Scientist: The target is a DUF2187 domain-containing protein from Oenococcus, and the chain shown may be only one domain of it. Target sequence: MPLKPNELAEQNSRFRVGDVLLAEPYGGLQHPITGQVERIYEHSLLIEITDNQKDDQITVTEMNHRAVVPMDSVEIIKRGPKPKKTETDDDA
The binder is a nanobody, and this is the first template: QVQLQESGGGLVQAGGSLRLSCAASGSDVSDFPMGWYRQAPGKQREFVAISGLRRIIYAGSVKGRFTISRDNAKNTVYLQMNSLEPEDTAVYYCNVYDEYTQYWGQGTQVTVSA

In silico complex, binder last:
């Protein structure tokens, strides 16, 4: 089955699902946020917000702790687990 | 192993300036993000600035007043702090993000008097 556009973008991206990143303020946010990548698009990332400044707490709650952020607005601070593509059997 | 040593903290009057330095040793850190966090008494450690591989990001409370920079030849990151306010009083910590590991310095005290 051919890869969907977002699956192909993820395969070729410098990002991984599970990466933790700092992102510049986006939308109604006043401060940078820390988030974990859930999905990778061509030019943006869906992240779950895992840390935010107190002044942004109401806004983060209204966003349901999720944001779509531009790839050029973030820095990776922790890598997610390596993809398990072409899983080897125990003897591969 | 990376070891980080902060310096440049001190006592300064409100409106004044300080420049913090963080020298890294043990490994070349040129290819890793480096940043600054701070912790005031009784508060959680908070993000201040990061000099990333692709971008520099500042906390909203310091943007326009603080500038992070690097000298990779000296394996060192700096934080220039201008227009200091009493609310900037904290221990300032340098860190480096080595993909899966964070390394932290011991911190340097900055005290801003009214």
């Amino acid at each position: 089955m051919p890869l969907k556009p977002n699956e192909l973008a993820e395969q070729n991206s410098r990002f991984r699902v599970g990466d933790v990143l700092l992102a510049e303020p986006y939308g109604g946010l006043q401060h940078p946020i820390t988030g974990q990548v859930e999905r990778i698009y061509e030019h943006s990332l869906l992240i779950e917000i895992t840390d935010n400044q107190k002044d942004d707490q109401i806004t983060v709650t209204e966003m349901n702790h999720r944001a779509v952020v531009p790839m050029d607005s973030v820095e990776i601070i922790k890598r997610g687990p390596k993809p398990k593509k072409t899983e080897t059997d125990d003897d591969a | 192993q990376v070891q980080l040593q902060e310096s440049g903290g001190g006592l300064v009057q409100a409106g004044g300036s300080l420049r913090l330095s963080c020298a890294a040793s043990g490994s070349d850190v040129s290819d890793f993000p480096m940043g600054w966090y701070r912790q005031a008494p009784g508060k959680q450690r908070e993000f201040v600035a990061i000099s990333g591989l692709r971008r520099i990001i500042y906390a909203g409370s310091v943007k326009g007043r603080f500038t992070i920079s690097r000298d990779n030849a000296k394996n060192t990151v700096y934080l220039q702090m201008n227009s200091l306010e009493p609310e900037d009083t904290a221990v300032y910590y340098c860190n480096v993000y080595d993909e899966y590991t964070q390394y932290w310095g011991q911190g340097t005290q900055v005290t801003v008097s009214a």
Where on the target does the nanobody sit?

Colleague: On a mixed surface. Two stretches of strand, Leu22 to Ala23 and Val74 to Lys78, supply mostly greasy side chains. The loops around them are more polar and often charged: Arg14, Arg16, Glu24, His31, Gln53, Asp72 and Arg79 are all there. The nanobody meets this surface mainly with CDR2 and CDR3. Both the structures and the binding outcomes we discuss come from a structure prediction model, not from measurement. Numbers simply count along each chain, not by an antibody scheme.

Scientist: Start in CDR3. What does valine in place of Glu99 do?

Colleague: The predicted effect is strongly negative, so the template stays as it is. Glu99 lies against the target's Arg79 and shares a backbone-to-backbone hydrogen bond with it. With Val99 the model settles on no reliable placement, so there are no new contacts to compare. A likely reason is charge: glutamate can complement the target's arginine, and valine cannot.

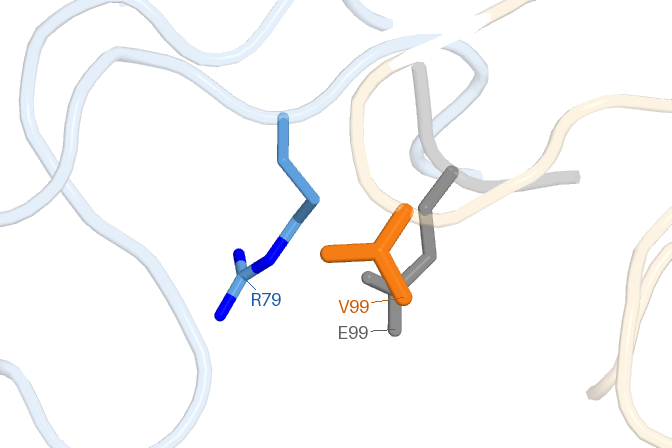
Close-up of valine (orange) in place of Glu99 (gray), with the target's Arg79 in blue. These views use one predicted model apiece and draw its polar contacts as dashes; only those that persist from model to model count as bonds in the text.

Scientist: Now CDR2. What about leucine in place of Ala59?

Colleague: Here the predicted effect is strongly positive, and the template now carries Leu59. The old alanine only grazes the target's Pro32 and Gln53. The leucine rests firmly against His31 and Gln53. Presumably the larger nonpolar side chain covers surface that alanine is too short to reach.

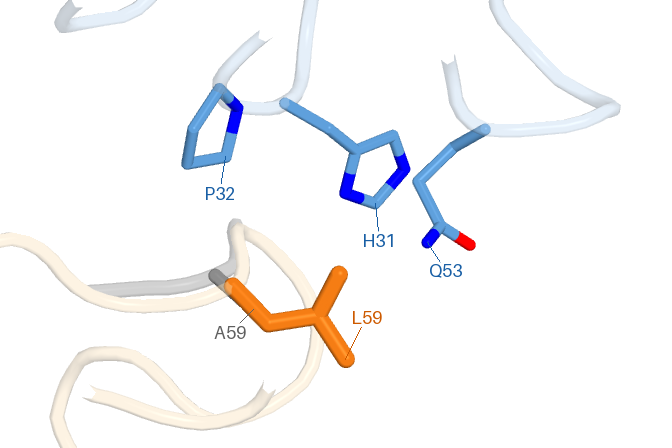
Close-up of leucine in place of Ala59, with the target's His31, Pro32 and Gln53.

Scientist: Also in CDR2, lysine in place of Gly52 puts a long, charged side chain near the target's Glu75. How does that variant do?

Colleague: Its predicted effect is strongly negative. Gly52 makes only a faint contact with Glu75, and the model finds no dependable placement once lysine is there. Opposite charges might have been expected to help, but size probably matters more: glycine has no side chain, and lysine has a long one to accommodate. The template keeps Gly52.

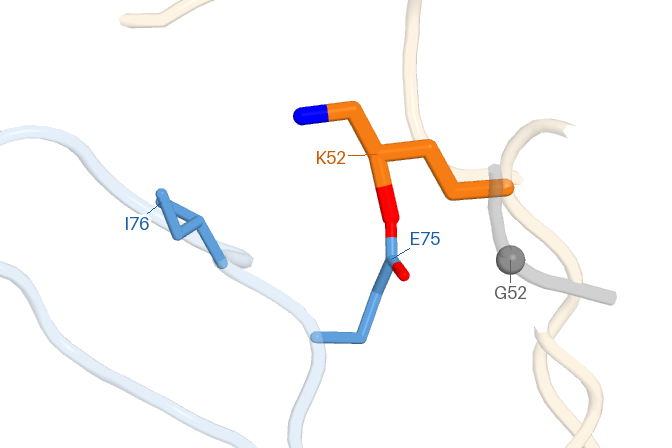
Close-up of lysine in place of Gly52, with the target's Glu75 and Ile76.

Scientist: Two positions along, consider lysine in place of Arg54. The positive charge is kept.

Colleague: Even so, the predicted effect is negative. Arg54 lies against the target's Arg14, a residue of the same charge, while its backbone hydrogen-bonds to Glu75. Lys54 keeps both the contact with Arg14 and the backbone bond, and the binder's Arg55 even gains contact with Val74. Nothing in these contacts explains the loss. Arg54 stays in the template.

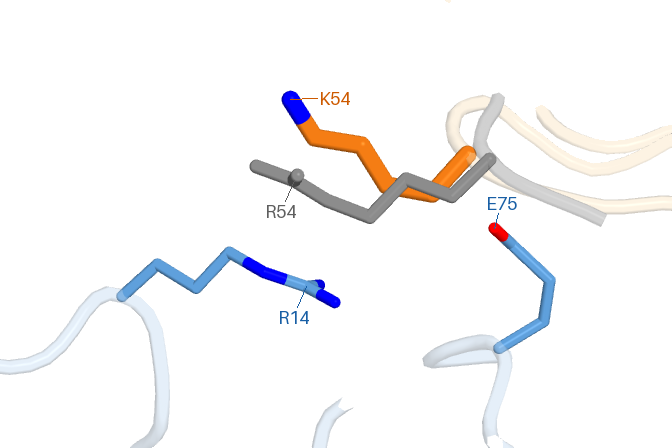
Close-up of lysine in place of Arg54, with the target's Arg14 and Glu75.

Scientist: And in CDR1, leucine in place of Phe32?

Colleague: The predicted effect is neutral, and the template is left alone. Neither Phe32 nor Leu32 has a lasting contact with the target, which probably accounts for the result. One change appears elsewhere: the binder's Glu46 gains a hydrogen bond to the target's Gln53, with no visible benefit.

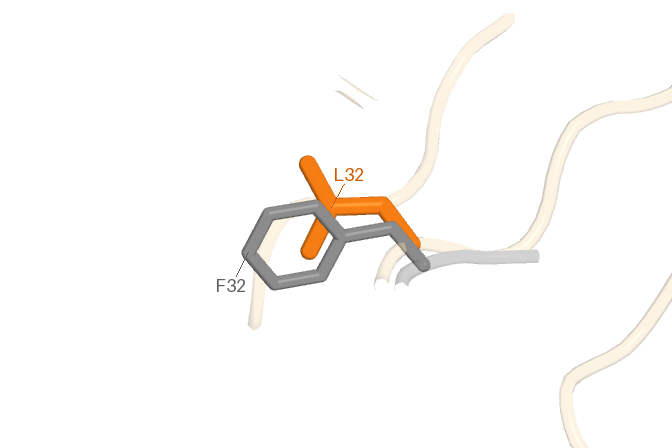
Close-up of leucine in place of Phe32, where no target residue is close enough to be drawn.

Scientist: Back to CDR3. Tyr97 touches the target's Ile77. What follows from arginine in place of Tyr97?

Colleague: A strongly negative predicted effect, although the contact list looks richer. Arg97 still lies against Ile77 and adds a side-chain hydrogen bond to that residue's backbone. The binder's Tyr100 also gains a bond to the backbone of Gly80. The loss may come from trading an aromatic ring for a positive charge beside a stretch of target that already holds Lys78 and Arg79. The template keeps Tyr97.

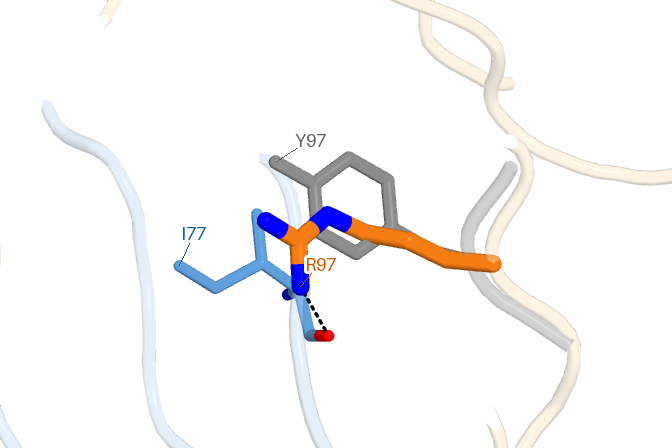
Close-up of arginine in place of Tyr97, with the target's Ile77.

Scientist: Position 59 holds leucine in the current template. How does isoleucine in place of Leu59 compare?

Colleague: The predicted effect is negative, and Leu59 remains. Both side chains are nonpolar, equal in size, and rest against the target's His31 and Gln53. They differ in where they branch, but the contacts don't show why that should matter.

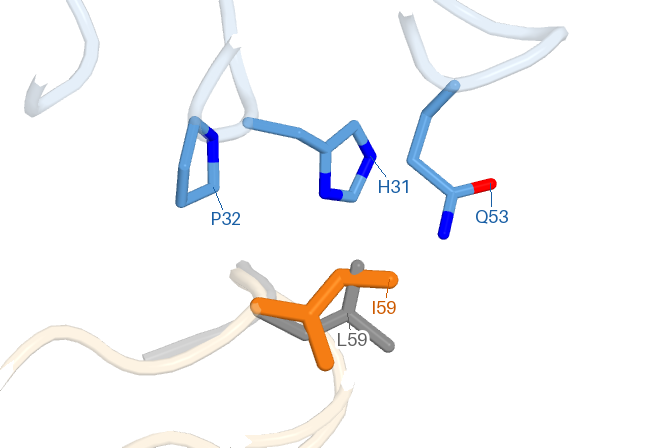
Close-up of isoleucine in place of Leu59, with the target's His31, Pro32 and Gln53.

Scientist: At the same position, asparagine in place of Leu59 would offer polar chemistry to polar neighbors.

Colleague: That variant is also negative by prediction. Asn59 forms a hydrogen bond to the target's His31, but the leucine's nonpolar contact with His31 and Gln53 is gone. One polar bond seemingly doesn't repay the lost greasy contact. The template is unchanged.

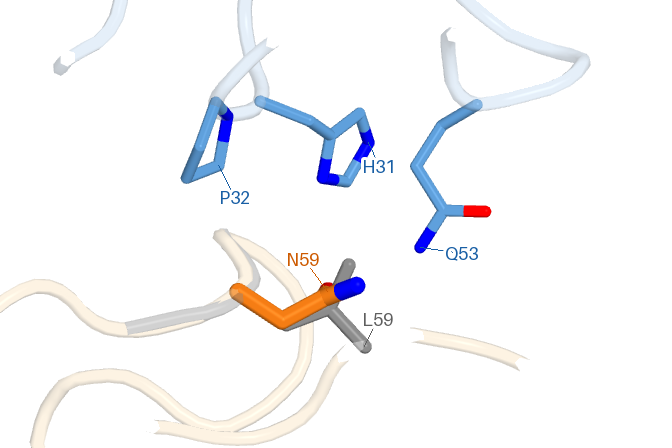
Close-up of asparagine in place of Leu59, with the target's His31, Pro32 and Gln53.

Scientist: At the start of CDR2, Ile50 rests against the target's Leu22. What does phenylalanine in place of Ile50 do?

Colleague: It has a strongly negative predicted effect, despite reaching more of the target. Phe50 touches Leu22, Glu75 and Ile77, yet the binder's Gly60 loses its backbone hydrogen bond to His31. The ring may be too bulky here, gaining local contact while disturbing the fit elsewhere. Ile50 stays.

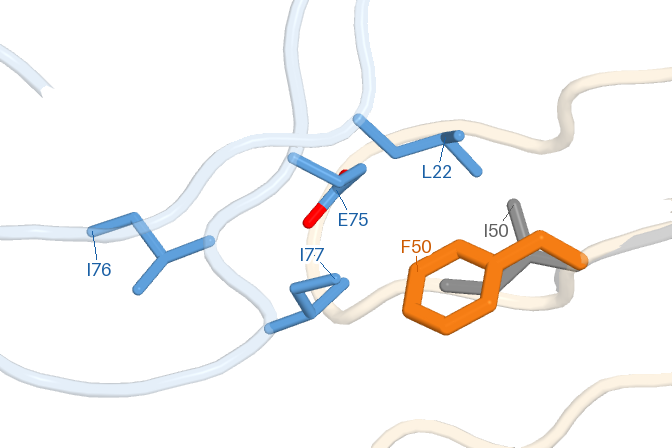
Close-up of phenylalanine in place of Ile50, with the target's Leu22, Glu75, Ile76 and Ile77.

Scientist: Ile57, near the end of CDR2, is another greasy residue. Try leucine in place of Ile57.

Colleague: Negative, according to the prediction, so the template retains Ile57. The isoleucine lies against the target's Leu22, Glu24 and Pro32. Leu57 keeps the first two but exchanges Pro32 for Ala23. Losing the proline contact may contribute, though so small a shift is weak evidence.

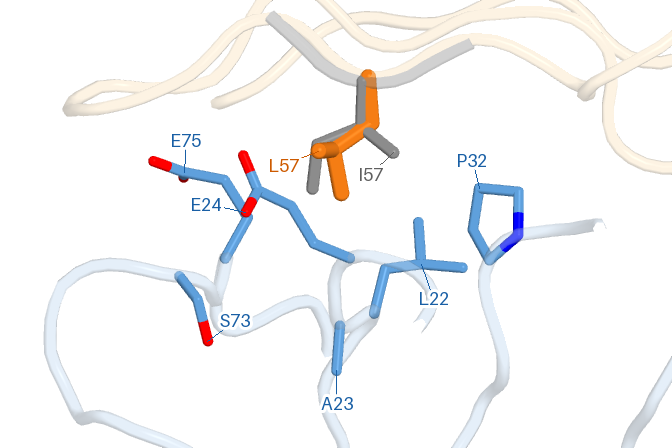
Close-up of leucine in place of Ile57, with the target's Leu22, Ala23, Glu24, Pro32, Ser73 and Glu75.

Scientist: Return to Tyr97 in CDR3, this time with a negative charge: aspartate in place of Tyr97.

Colleague: The predicted effect is negative. Asp97 still touches the target's Ile77, and the binder's Arg55 picks up contact with Val74. The likely cost is the aromatic ring, since a short, charged side chain is a poorer partner for a greasy isoleucine. Tyr97 stays in the template.

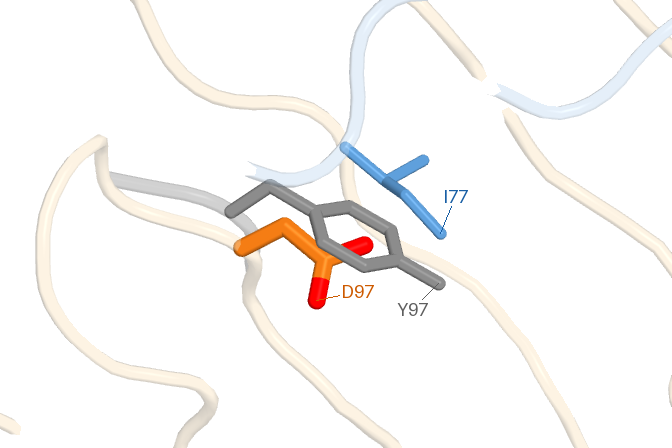
Close-up of aspartate in place of Tyr97, with the target's Ile77.

Scientist: And lysine in place of Tyr97?

Colleague: Strongly negative in the predictions, a larger drop than with aspartate. The contacts are the same in both variants: the new side chain touches the target's Ile77, and Arg55 gains Val74. A positive charge near Lys78 and Arg79 could explain the extra penalty. The template does not change.

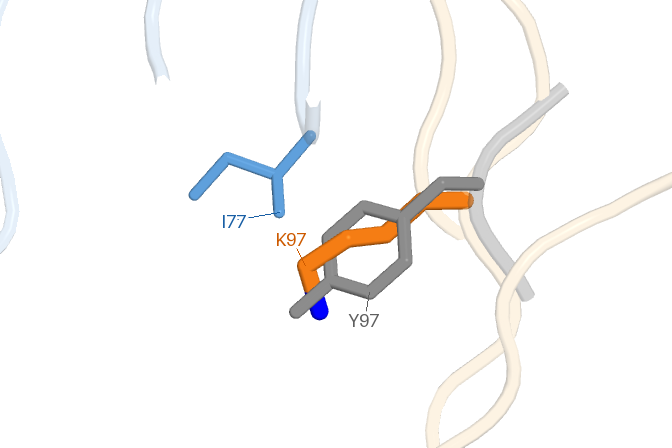
Close-up of lysine in place of Tyr97, with the target's Ile77.

Scientist: Position 50 again, with a side chain the same size as the original: leucine in place of Ile50.

Colleague: The predicted effect is positive, and Leu50 joins Leu59 in the template. Ile50 rests against the target's Leu22 alone. Leu50 keeps that contact and adds Glu75. It seems that a nonpolar side chain of this size can reach a little further without the bulk of a ring.

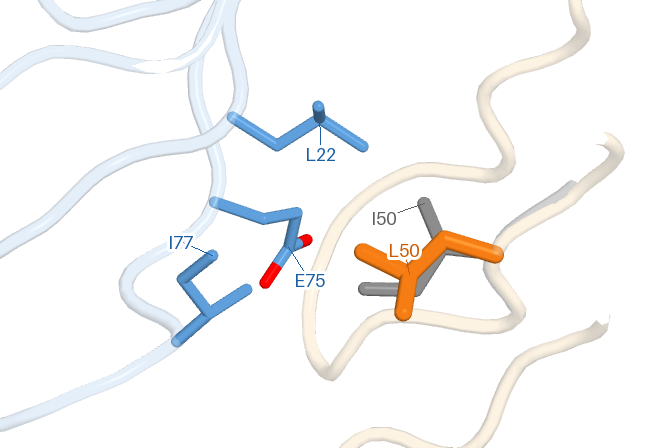
Close-up of leucine in place of Ile50, with the target's Leu22, Glu75 and Ile77.

Scientist: With Leu50 in place, does isoleucine in place of Leu59 behave differently?

Colleague: No, the predicted effect is negative here too. This time a contact difference is visible: Leu59 touches the target's His31 and Gln53, while Ile59 holds only Gln53. The lost histidine contact may matter, but the same swap scored poorly earlier with both contacts kept, so it can't be the whole story. Leu59 is retained.

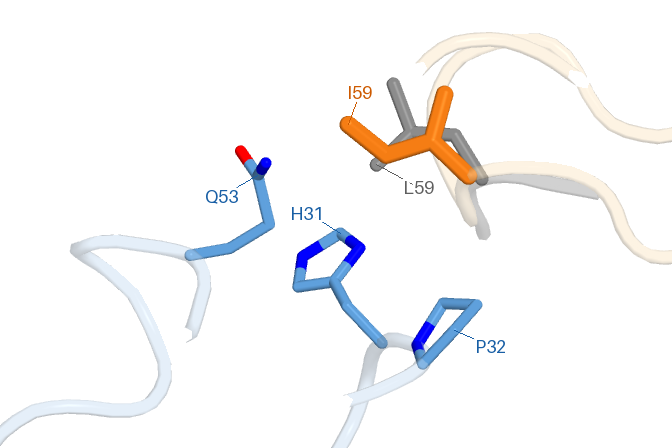
Close-up of isoleucine in place of Leu59 on the Leu50 template, with the target's His31, Pro32 and Gln53.

Scientist: The same question for arginine in place of Tyr97 on this template.

Colleague: Strongly negative once more, by prediction. Arg97 touches the target's Ile77 as Tyr97 does, but the hydrogen bond seen in the earlier background is absent. With or without that bond, the outcome agrees with a dislike of positive charge here. Tyr97 stays.

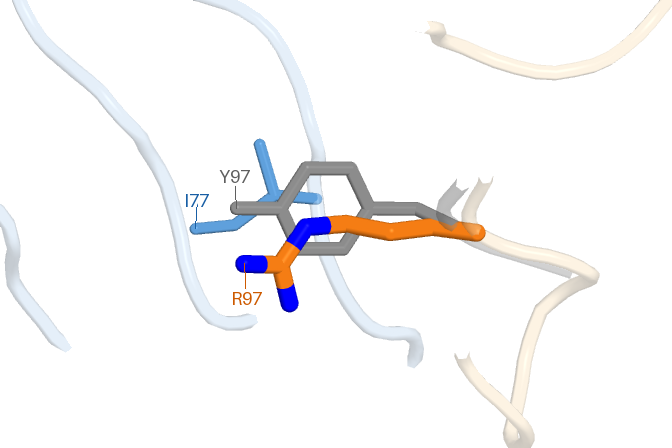
Close-up of arginine in place of Tyr97 on the Leu50 template, with the target's Ile77.

Scientist: Tyr100, also in CDR3, meets two target arginines. What happens with histidine in place of Tyr100?

Colleague: The predicted effect is negative. Tyr100 hydrogen-bonds to the target's Arg16 and lies against Arg79, whereas His100 has no lasting contact at all. The smaller ring may simply fall short of both. The template keeps the tyrosine.

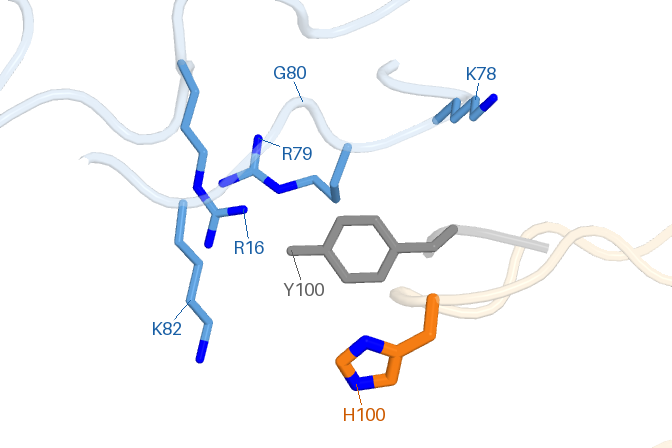
Close-up of histidine in place of Tyr100, with the target's Arg16, Lys78, Arg79, Gly80 and Lys82.

Scientist: In CDR2, Arg55 forms a salt bridge with the target's Glu24. What does valine in place of Arg55 do?

Colleague: The predicted effect is positive, and Val55 enters the template. On paper much is given up: the salt bridge, a side-chain hydrogen bond to the backbone of Asp72, and contact with Asp72. Val55 still rests against Ser73 and Glu75, and its backbone keeps the hydrogen bond to Glu75. Nearby, the binder's Ile57 trades Glu75 for Ala23. The contacts don't explain the gain. One possibility is that the arginine's charge pays too much in lost water for what its bonds return.

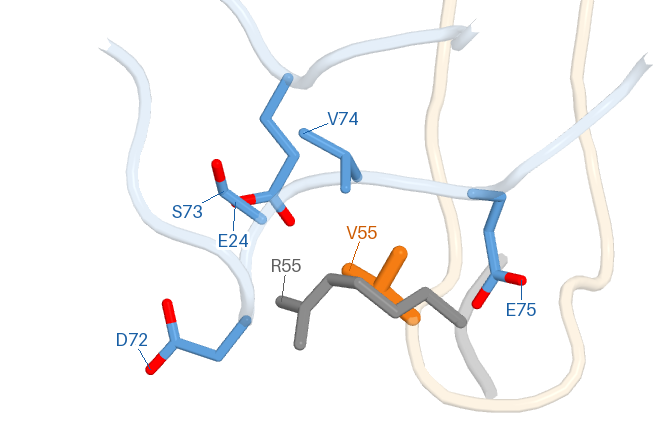
Close-up of valine in place of Arg55, with the target's Glu24, Asp72, Ser73, Val74 and Glu75.

Scientist: Would a slightly larger greasy residue go further, with isoleucine in place of Val55?

Colleague: The prediction shows essentially no effect. Ile55 adds contact with the target's Glu24 and Val74, keeps Ser73 and Glu75, and preserves the backbone bond to Glu75. Meanwhile Ile57 regains Glu75 and loses Ala23. The two side chains are chemically alike, which fits a neutral result. Val55 stays.

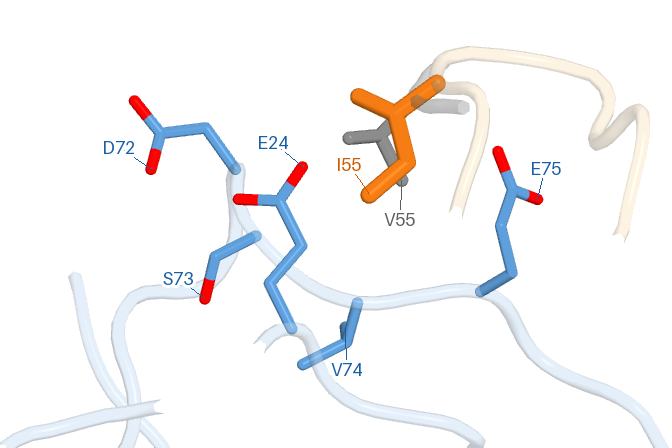
Close-up of isoleucine in place of Val55, with the target's Glu24, Asp72, Ser73, Val74 and Glu75.

Scientist: Next to it, methionine in place of Arg54 removes the charge facing the target's Arg14.

Colleague: This one is neutral as well, so Arg54 remains. Met54 loses the contact with Arg14 but keeps its backbone hydrogen bond to Glu75. Relief from two like charges may roughly cancel the lost contact.

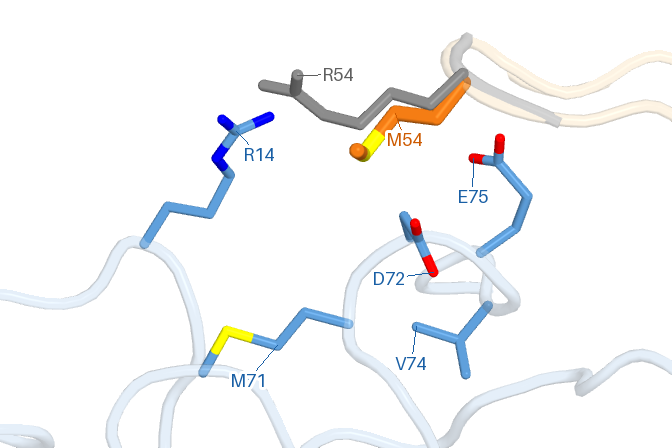
Close-up of methionine in place of Arg54, with the target's Arg14, Met71, Asp72, Val74 and Glu75.

Scientist: Which design stands as the overall best?

Colleague: The template with Leu50, Val55 and Leu59, whose predicted effect relative to the starting nanobody is strongly positive. Its sequence: QVQLQESGGGLVQAGGSLRLSCAASGSDVSDFPMGWYRQAPGKQREFVALSGLRVIIYLGSVKGRFTISRDNAKNTVYLQMNSLEPEDTAVYYCNVYDEYTQYWGQGTQVTVSA

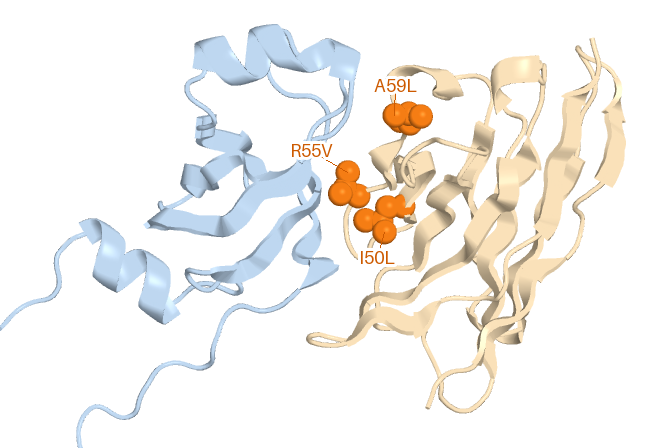
The whole final complex, with the target pale blue, the binder pale orange, and the side chains that differ from the start as orange spheres.

Scientist: So what does this target want from a binder?

Colleague: The predictions favor a greasy CDR2. Position 59 wants leucine, reaching the target's His31 and Gln53; alanine, isoleucine and asparagine all do worse. Position 50 also favors leucine, against Leu22 and Glu75, and phenylalanine should be avoided. Position 57 prefers isoleucine to leucine. At 55, valine and isoleucine are about equal, and valine beats arginine despite the lost salt bridge.

Scientist: And the rest of the surface?

Colleague: Gly52 is best left small, at least compared with lysine. At 54, arginine and methionine are equivalent and lysine is worse, for reasons that remain unclear. In CDR3, the predictions favor tyrosine at 97 against Ile77, with positive charge the worst choice tried. They also favor tyrosine at 100 for Arg16 and Arg79, and glutamate at 99 beside Arg79. The binder's Phe47, Leu53 and Gly60 also make contacts, but no mutation tests them. The broader lesson is that an added hydrogen bond or a longer contact list doesn't guarantee a better prediction; size, greasiness and charge have to suit the spot. Whether any of these designs really binds is still unknown.